Tuning a nanobody against an EthD domain protein

The binder covers a patch of an EthD domain-containing protein from Actinomycetes where helices meet strands, mixing aromatic and aliphatic side chains with charged ones. Every structure and outcome below is a model's prediction, untested in the laboratory.

Target: MTVPHTIVFATKRKPGLTREEFAEHYHTVHARLARKLPGLVEYRQTLLREDYQWHGQRCDYDAISVYVFESDEAAEAAWKSPEGIAVDEDTGLFIDWDTVIAYPGTTTICHQP

Starting nanobody: QVQLQESGGGLVAAGGSLRLSCAASGNVDSIRVMGWYRQAPGKERELVASILNPVNINYADSVKGRFTISRDNAKNTVYLAMASLKPEDTAVYYCAAAKRFSPGGVWSRPDDYDYWGQGTQVTVSS

Predicted complex (target, then binder):
Amino acid sequence: MTVPHTIVFATKRKPGLTREEFAEHYHTVHARLARKLPGLVEYRQTLLREDYQWHGQRCDYDAISVYVFESDEAAEAAWKSPEGIAVDEDTGLFIDWDTVIAYPGTTTICHQP
Amino acid sequence: QVQLQESGGGLVAAGGSLRLSCAASGNVDSIRVMGWYRQAPGKERELVASILNPVNINYADSVKGRFTISRDNAKNTVYLAMASLKPEDTAVYYCAAAKRFSPGGVWSRPDDYDYWGQGTQVTVSS
């Protein structure tokens, strides 16, 4: 059994966009493109709450994306594919590349009702 | 097309420091990742460091703690600050740029890069 490849992104909207414009593009255009990635097992979008403060500090980020691929090899192939190129190009339309945080990780499901 | 121009190489005594610069021109909006490679005589070109942004940086193990990569997007320039230089660091240093980001990837293969500079010589004397 291969070990799935998880990538977690934290993103900020491109300067000049409203939160509503970002969310609309993210949920519609970007999601449509991302769902086409070959080898993709799971894809989740989480909009971070704009009105929440933790110890008096707001989170300056807009969203967390999680992509799970079948394997390391599948993830590499996906990002090099025409579908991956389309996702990368679309990212530049609404996400600020200068502040993207992206890290690979391992997902463990500890509870599933 | 993107053109890359390195500067800042030279001769330095062991233990010394140098700062390399690489300016990008042309279709610079297409660049996602920039990096530095080096090639010593008789050896293959190897990754030194790569950068998407300040929180997505990769270093070769041999330079961690001594070299720092940084990027100034307003000037379309990537830098390599090299400290505690050793004779083993002697090489031609190449600037490289890639049009795409491979998340979680190791940008260690020359084939991952689309554009290359002509190189700048760094020589560290013992």
């Amino acid at each position: 059994m291969t070990v799935p490849h998880t990538i977690v992104f934290a993103t900020k909207r491109k300067p000049g966009l409203t939160r509503e414009e970002f969310a609309e593009h993210y949920h519609t255009v970007h999601a449509r493109l991302a769902r086409k990635l070959p080898g993709l097992v799971e894809y989740r979008q989480t909009l971070l709450r704009e009105d929440y403060q933790w110890h008096g500090q707001r989170c300056d980020y807009d969203a967390i994306s999680v992509y799970v691929f079948e394997s390391d090899e599948a993830a590499e192939a996906a990002w090099k594919s025409p579908e991956g190129i389309a996702v990368d190009e679309d990212t530049g339309l609404f996400i600020d590349w200068d502040t993207v945080i992206a890290y690979p990780g391992t997902t463990t499901i500890c509870h599933q009702p | 097309q993107v053109q890359l121009q390195e500067s800042g190489g030279g001769l330095v005594a062991a233990g010394g420091s140098l700062r390399l610069s690489c300016a990008a021109s042309g279709n610079v909006d297409s660049i996602r990742v920039m990096g530095w490679y080096r090639q010593a005589p008789g050896k293959e070109r190897e990754l030194v460091a790569s950068i998407l942004n300040p929180v997505n940086i990769n270093y070769a193990d041999s330079v961690k703690g001594r070299f720092t990569i940084s990027r100034d997007n307003a000037k379309n320039t990537v830098y390599l600050a090299m400290a505690s230089l050793k004779p083993e660091d002697t090489a031609v240093y190449y600037c490289a740029a890639a049009k795409r980001f491979s998340p979680g990837g190791v940008w260690s293969r020359p084939d991952d890069y689309d554009y290359w500079g002509q190189g700048t010589q760094v020589t560290v004397s013992s």

Numbering runs sequentially along each chain, without an antibody scheme. All mutations are in the binder, and each mutant is compared with the running best, initially the starting nanobody.

Mutant 1. What does N53I + P103A mean for binding? Result: greatly reduced binding is predicted. In CDR2, N53 hydrogen-bonds to the backbone of target W97 and V100, which isoleucine's side chain cannot do. In CDR3, P103 rests on target I7, F9 and W79. The mutant has no reliable placement, and the two effects cannot be separated.

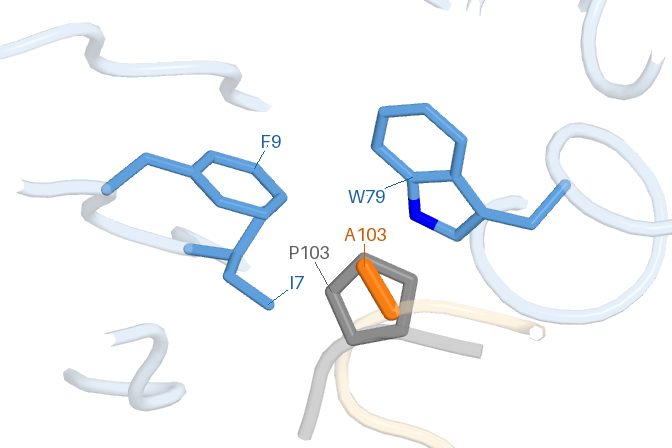
P103A beside target I7, F9 and W79, with the old side chain gray, the new one orange and target residues blue. Only one of the repeated predictions is pictured each time, with dashes for its possible hydrogen bonds; the text follows the consensus of the predictions, so the two can differ.

Mutant 2. Does L52Y + R100Q reduce affinity? Result: yes, it is predicted to. L52 in CDR2 lies against target W97, and R100 in CDR3 against target I85. Tyrosine may crowd the first site, or glutamine underfill the second, but no dependable pose emerges to check.

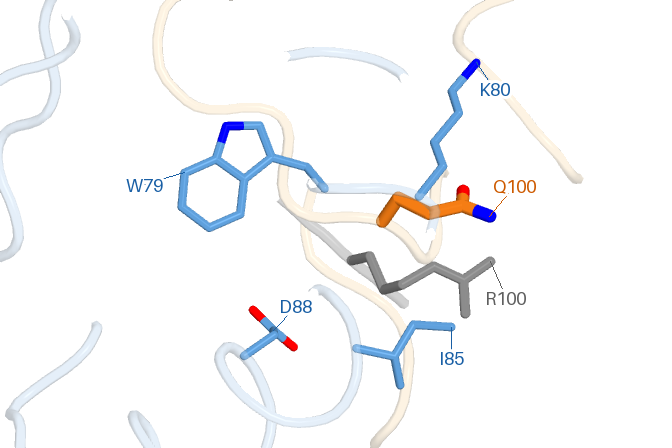
R100Q with target W79, K80, I85 and D88.

Mutant 3. Does N53Q improve the fit to the target? Result: no, modelled binding worsens sharply. The complex cannot be placed with confidence. Glutamine keeps the amide but adds a carbon, suggesting that the bonds to the backbone of target W97 and V100 depend on asparagine's exact reach.

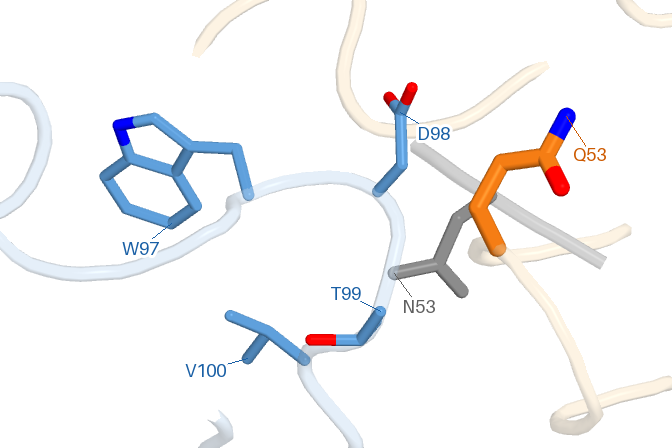
N53Q with target W97, D98, T99 and V100.

Mutant 4. If the running best acquires F101K + P103N, which way does binding move? Result: downward, by prediction. F101 in CDR3 sits against target W97 and A102, and P103 against target I7, F9 and W79. Charged and polar replacements plausibly suit this hydrophobic surface poorly, though the pose is too uncertain to show it.

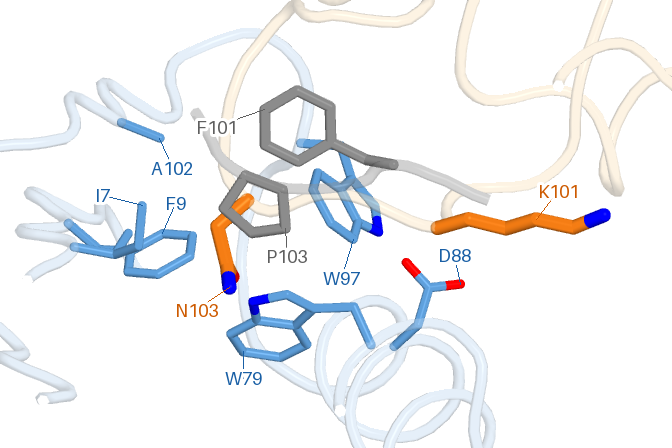
F101K and P103N laid onto the earlier pose, with target I7, F9, W79, D88, W97 and A102.

Mutant 5. Is K99L enhancing, neutral or detrimental? Result: about neutral in the model. Lysine and leucine at this CDR3 position both only graze target D88, so the charge seems to contribute little. Elsewhere, binder F101 gains contact with target F9, while binder V55 loses a backbone hydrogen bond to target Y103.

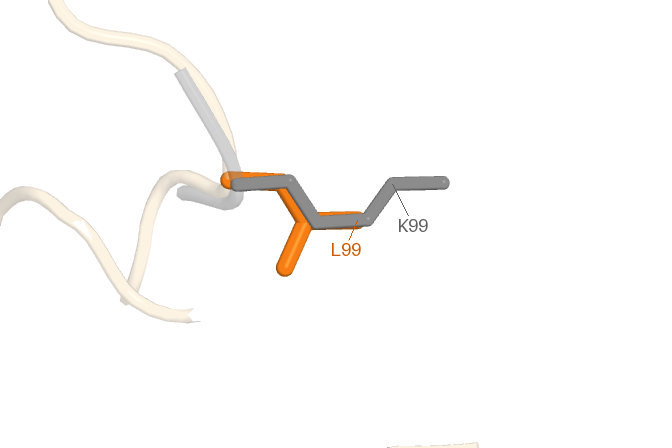
K99L, with no target residue near enough to draw.

Mutant 6. What follows for binding from P103A + D112T? Result: predicted binding is essentially unaltered. Alanine gives up proline's packing and merely brushes target H5, A75 and W79. CDR3 position 112 stays marginal to target K80. New contacts, binder L52 with target V100 and binder F101 with target F9, may compensate. In hindsight, N53I looks the likelier cause of mutant 1's drop.

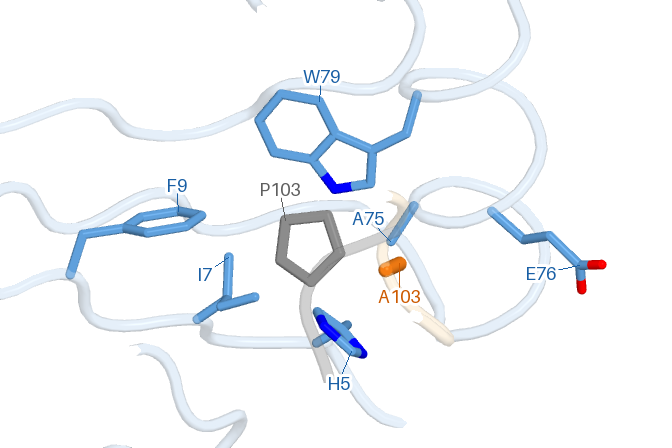
P103A with target H5, I7, F9, A75, E76 and W79.

Mutant 7. Does F101L lower affinity? Result: yes, computed affinity falls. No trustworthy pose remains. Leucine is still hydrophobic, so this result and mutant 4 suggest that target W97 and A102 favor the broad, flat ring of phenylalanine.

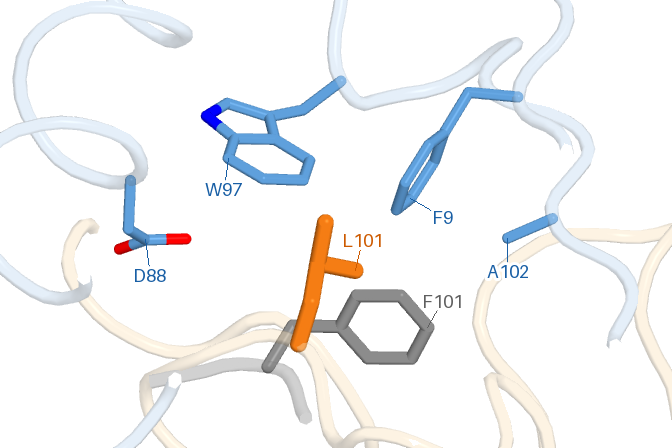
F101L with target F9, D88, W97 and A102.

Mutant 8. Does R32K + N56Y make the interface more complementary? Result: no, binding is expected to worsen. R32 in CDR1 forms a salt bridge with target D88 and leans on target W97, while N56 in CDR2 hydrogen-bonds to the backbone of target A102. Lysine lacks arginine's flat tip and tyrosine lacks the amide. Either could matter, and the mutant's placement is unresolved.

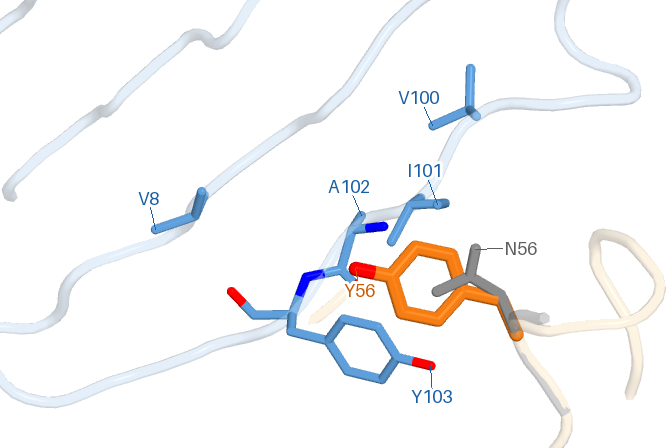
N56Y laid onto the earlier pose, with target V8 and V100 through Y103.

Mutant 9. Where would K99L + R109K take binding? Result: probably nowhere, as the prediction stays flat. At CDR3 position 109, lysine keeps the salt bridge to target E76 and avoids arginine's close approach to the like-charged target K80. Binder L99 remains peripheral, and binder F101 gains a backbone hydrogen bond to target D88. Either positive side chain appears to serve.

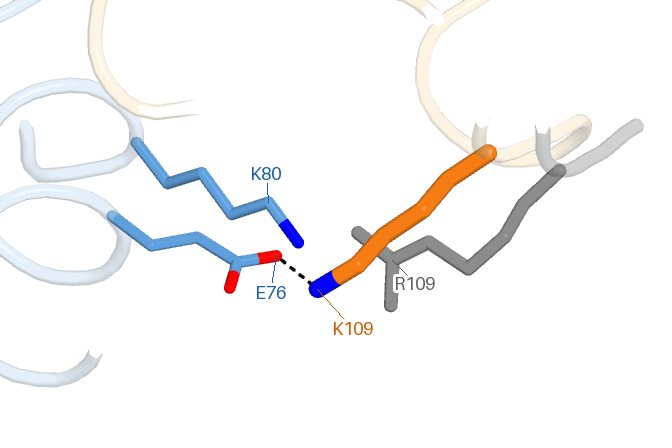
R109K with target E76 and K80.

Mutant 10. How would you classify S102I + D112N: enhancing, neutral or detrimental? Result: enhancing, according to the model. In CDR3, serine hardly reaches target W79, whereas the larger isoleucine presses against target E76 and W79. Asparagine turns a glancing contact with target K80 into a hydrogen bond. Either or both may be responsible, and the pair enters the running best.

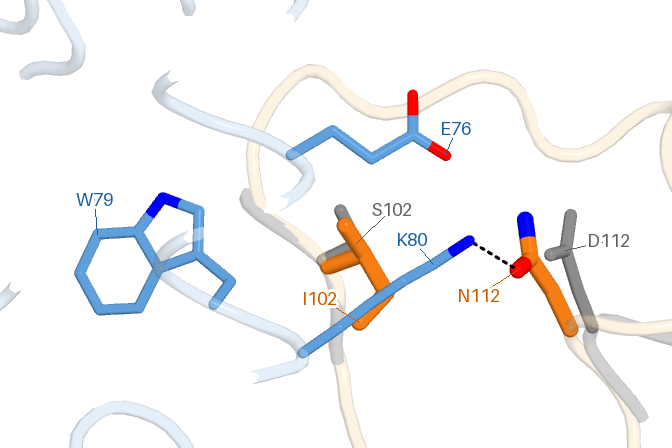
S102I and D112N with target E76, W79 and K80.

Mutant 11. What is the binding consequence of G104S? Result: enhanced binding is predicted. This CDR3 glycine only skims target H5, I7 and P104. Serine hydrogen-bonds to target H5 and W79 and nestles against target H5 and A75. That apparently outweighs the packing lost between binder I102 and target W79, and between binder P103 and target I7. G104S is carried forward.

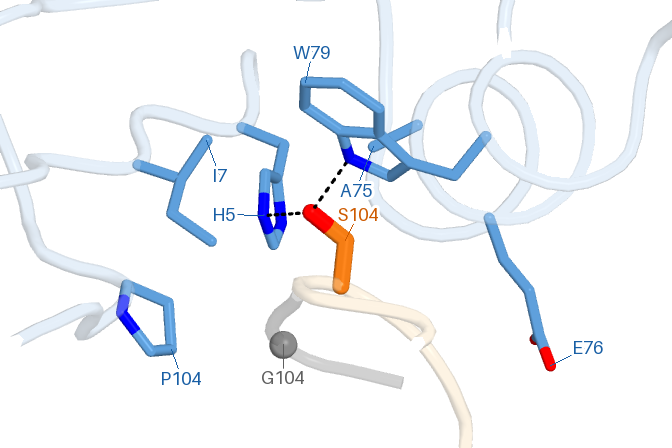
G104S with target H5, I7, A75, E76, W79 and P104.

Mutant 12. Does R100P + S104R cost affinity? Result: yes, the predicted loss is large. In the running best, R100 hydrogen-bonds to the backbone of target W79, packs against target I85 and forms a salt bridge with target D88. Proline scarcely reaches W79 and D88. Arginine at 104, probably too long for serine's niche, loses its hydrogen bonds and just grazes target P104. Packing gained by binder R32, F101 and P103 does not make up the difference.

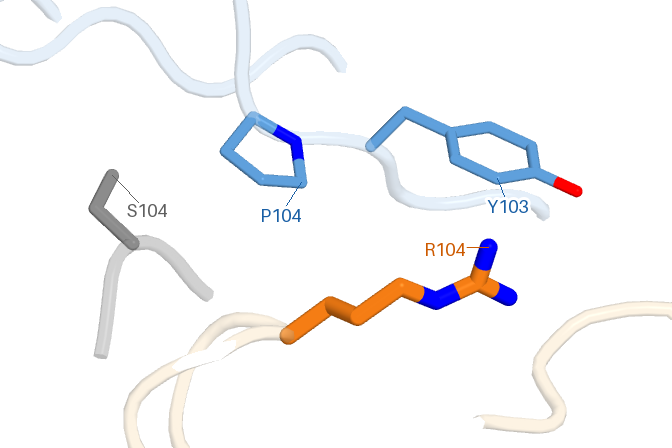
S104R with target Y103 and P104, the old binder laid onto the new pose.

Mutant 13. Does V55K + R100L improve complementarity? Result: yes, modelled binding improves. In CDR2, lysine loses valine's backbone bond to target Y103 but stretches across target Y61 as well as I101. Leucine gives up arginine's polar bonds and lies against target I85 and D88. Binder L52 gains contact with target V100, and binder I102 with target E76 and W79. Added packing may repay the lost bonds, though neither mutation can be credited alone. Both join the running best.

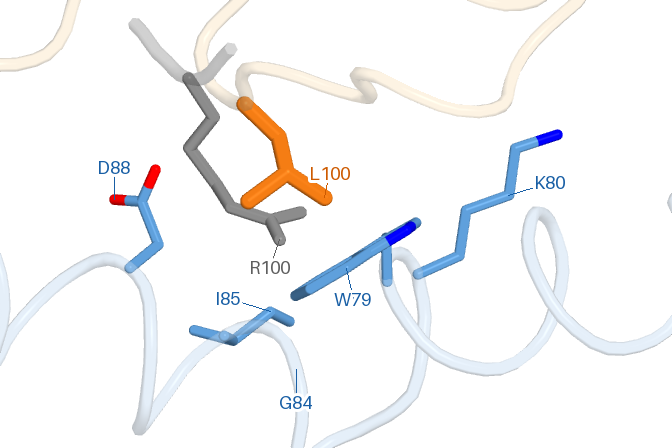
R100L with target W79, K80, G84, I85 and D88.

Mutant 14. With S104V + V106E added, which direction does binding take? Result: downward, the model suggests. Valine at 104 contacts target H5, I7, A75 and E76 but cannot make serine's hydrogen bonds. At CDR3 position 106, a faint contact becomes a glutamate pressed against the like-charged target E76. Lost bonds and repulsion are both plausible causes.

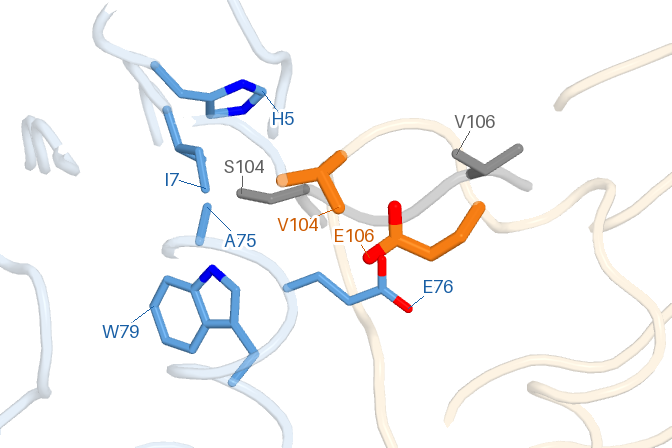
S104V and V106E with target H5, I7, A75, E76 and W79.

Mutant 15. Is P103E + G105K helpful, neutral or harmful? Result: harmful to predicted affinity. Glutamate leaves proline's hydrophobic site at target I7, F9 and W79 for target P104. CDR3 position 105 trades a slight touch on target E76 for one on target D72. Binder S104 also loses its hold on target H5, so the loop may be unsettled, despite small gains at binder N53 and F101.

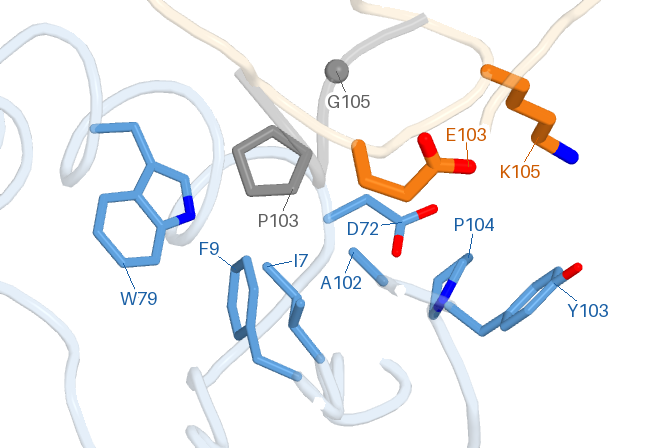
P103E and G105K with target I7, F9, D72, W79, A102, Y103 and P104.

Mutant 16. What does W107F + S108N do to binding? Result: computed binding is about the same. Neither original CDR3 residue contacts the target consistently. Phenylalanine reaches target D72 and E76, while asparagine stays clear. Binder S104 loses its packing on target H5 and A75 and its bond to target W79, perhaps cancelling the gain. The running best stands.

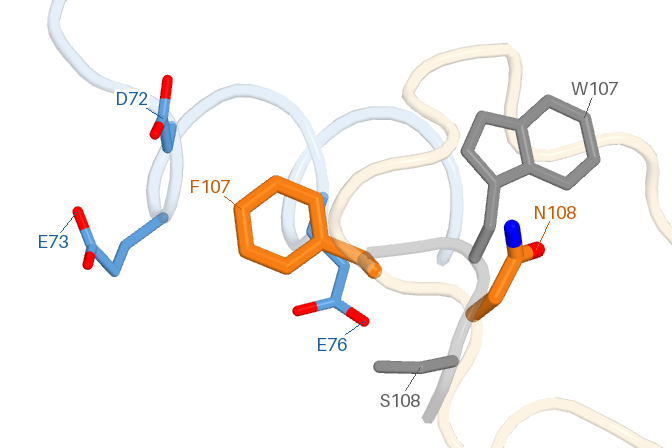
W107F and S108N with target D72, E73 and E76, the old binder laid onto the new pose.

The overall best is mutant 13, carrying V55K + R100L + S102I + G104S + D112N. It is predicted to bind far better than the start, with moderate confidence in the modelled interface.

Final nanobody: QVQLQESGGGLVAAGGSLRLSCAASGNVDSIRVMGWYRQAPGKERELVASILNPKNINYADSVKGRFTISRDNAKNTVYLAMASLKPEDTAVYYCAAAKLFIPSGVWSRPDNYDYWGQGTQVTVSS

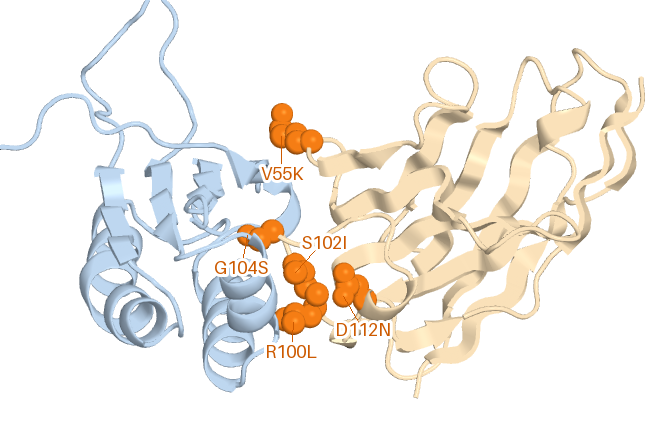
The final complex, target pale blue and binder pale orange, with side chains that differ from the start as orange spheres.

What does this target want? The predictions favor asparagine at binder 53 for the target's exposed backbone, phenylalanine at binder 101 against target W97 and A102, and a small hydrogen-bonding serine at binder 104 beside target H5 and W79. Replacing N53 or F101 is unfavorable even with a close relative.

With evidence only from paired mutations, they also favor keeping binder R32 by target D88, L52 by target W97 and N56 by target A102. The same caution applies to aliphatic side chains at binder 100 and 102 along the helical surface, a long lysine at 55 and an amide at 112. Binder 103 appears to suit a small nonpolar residue, and 109 a positive charge facing target E76. Designs fare worse in the model when they include polar residues at 103, valine or arginine at 104, proline at 100, or an acid beside target E76.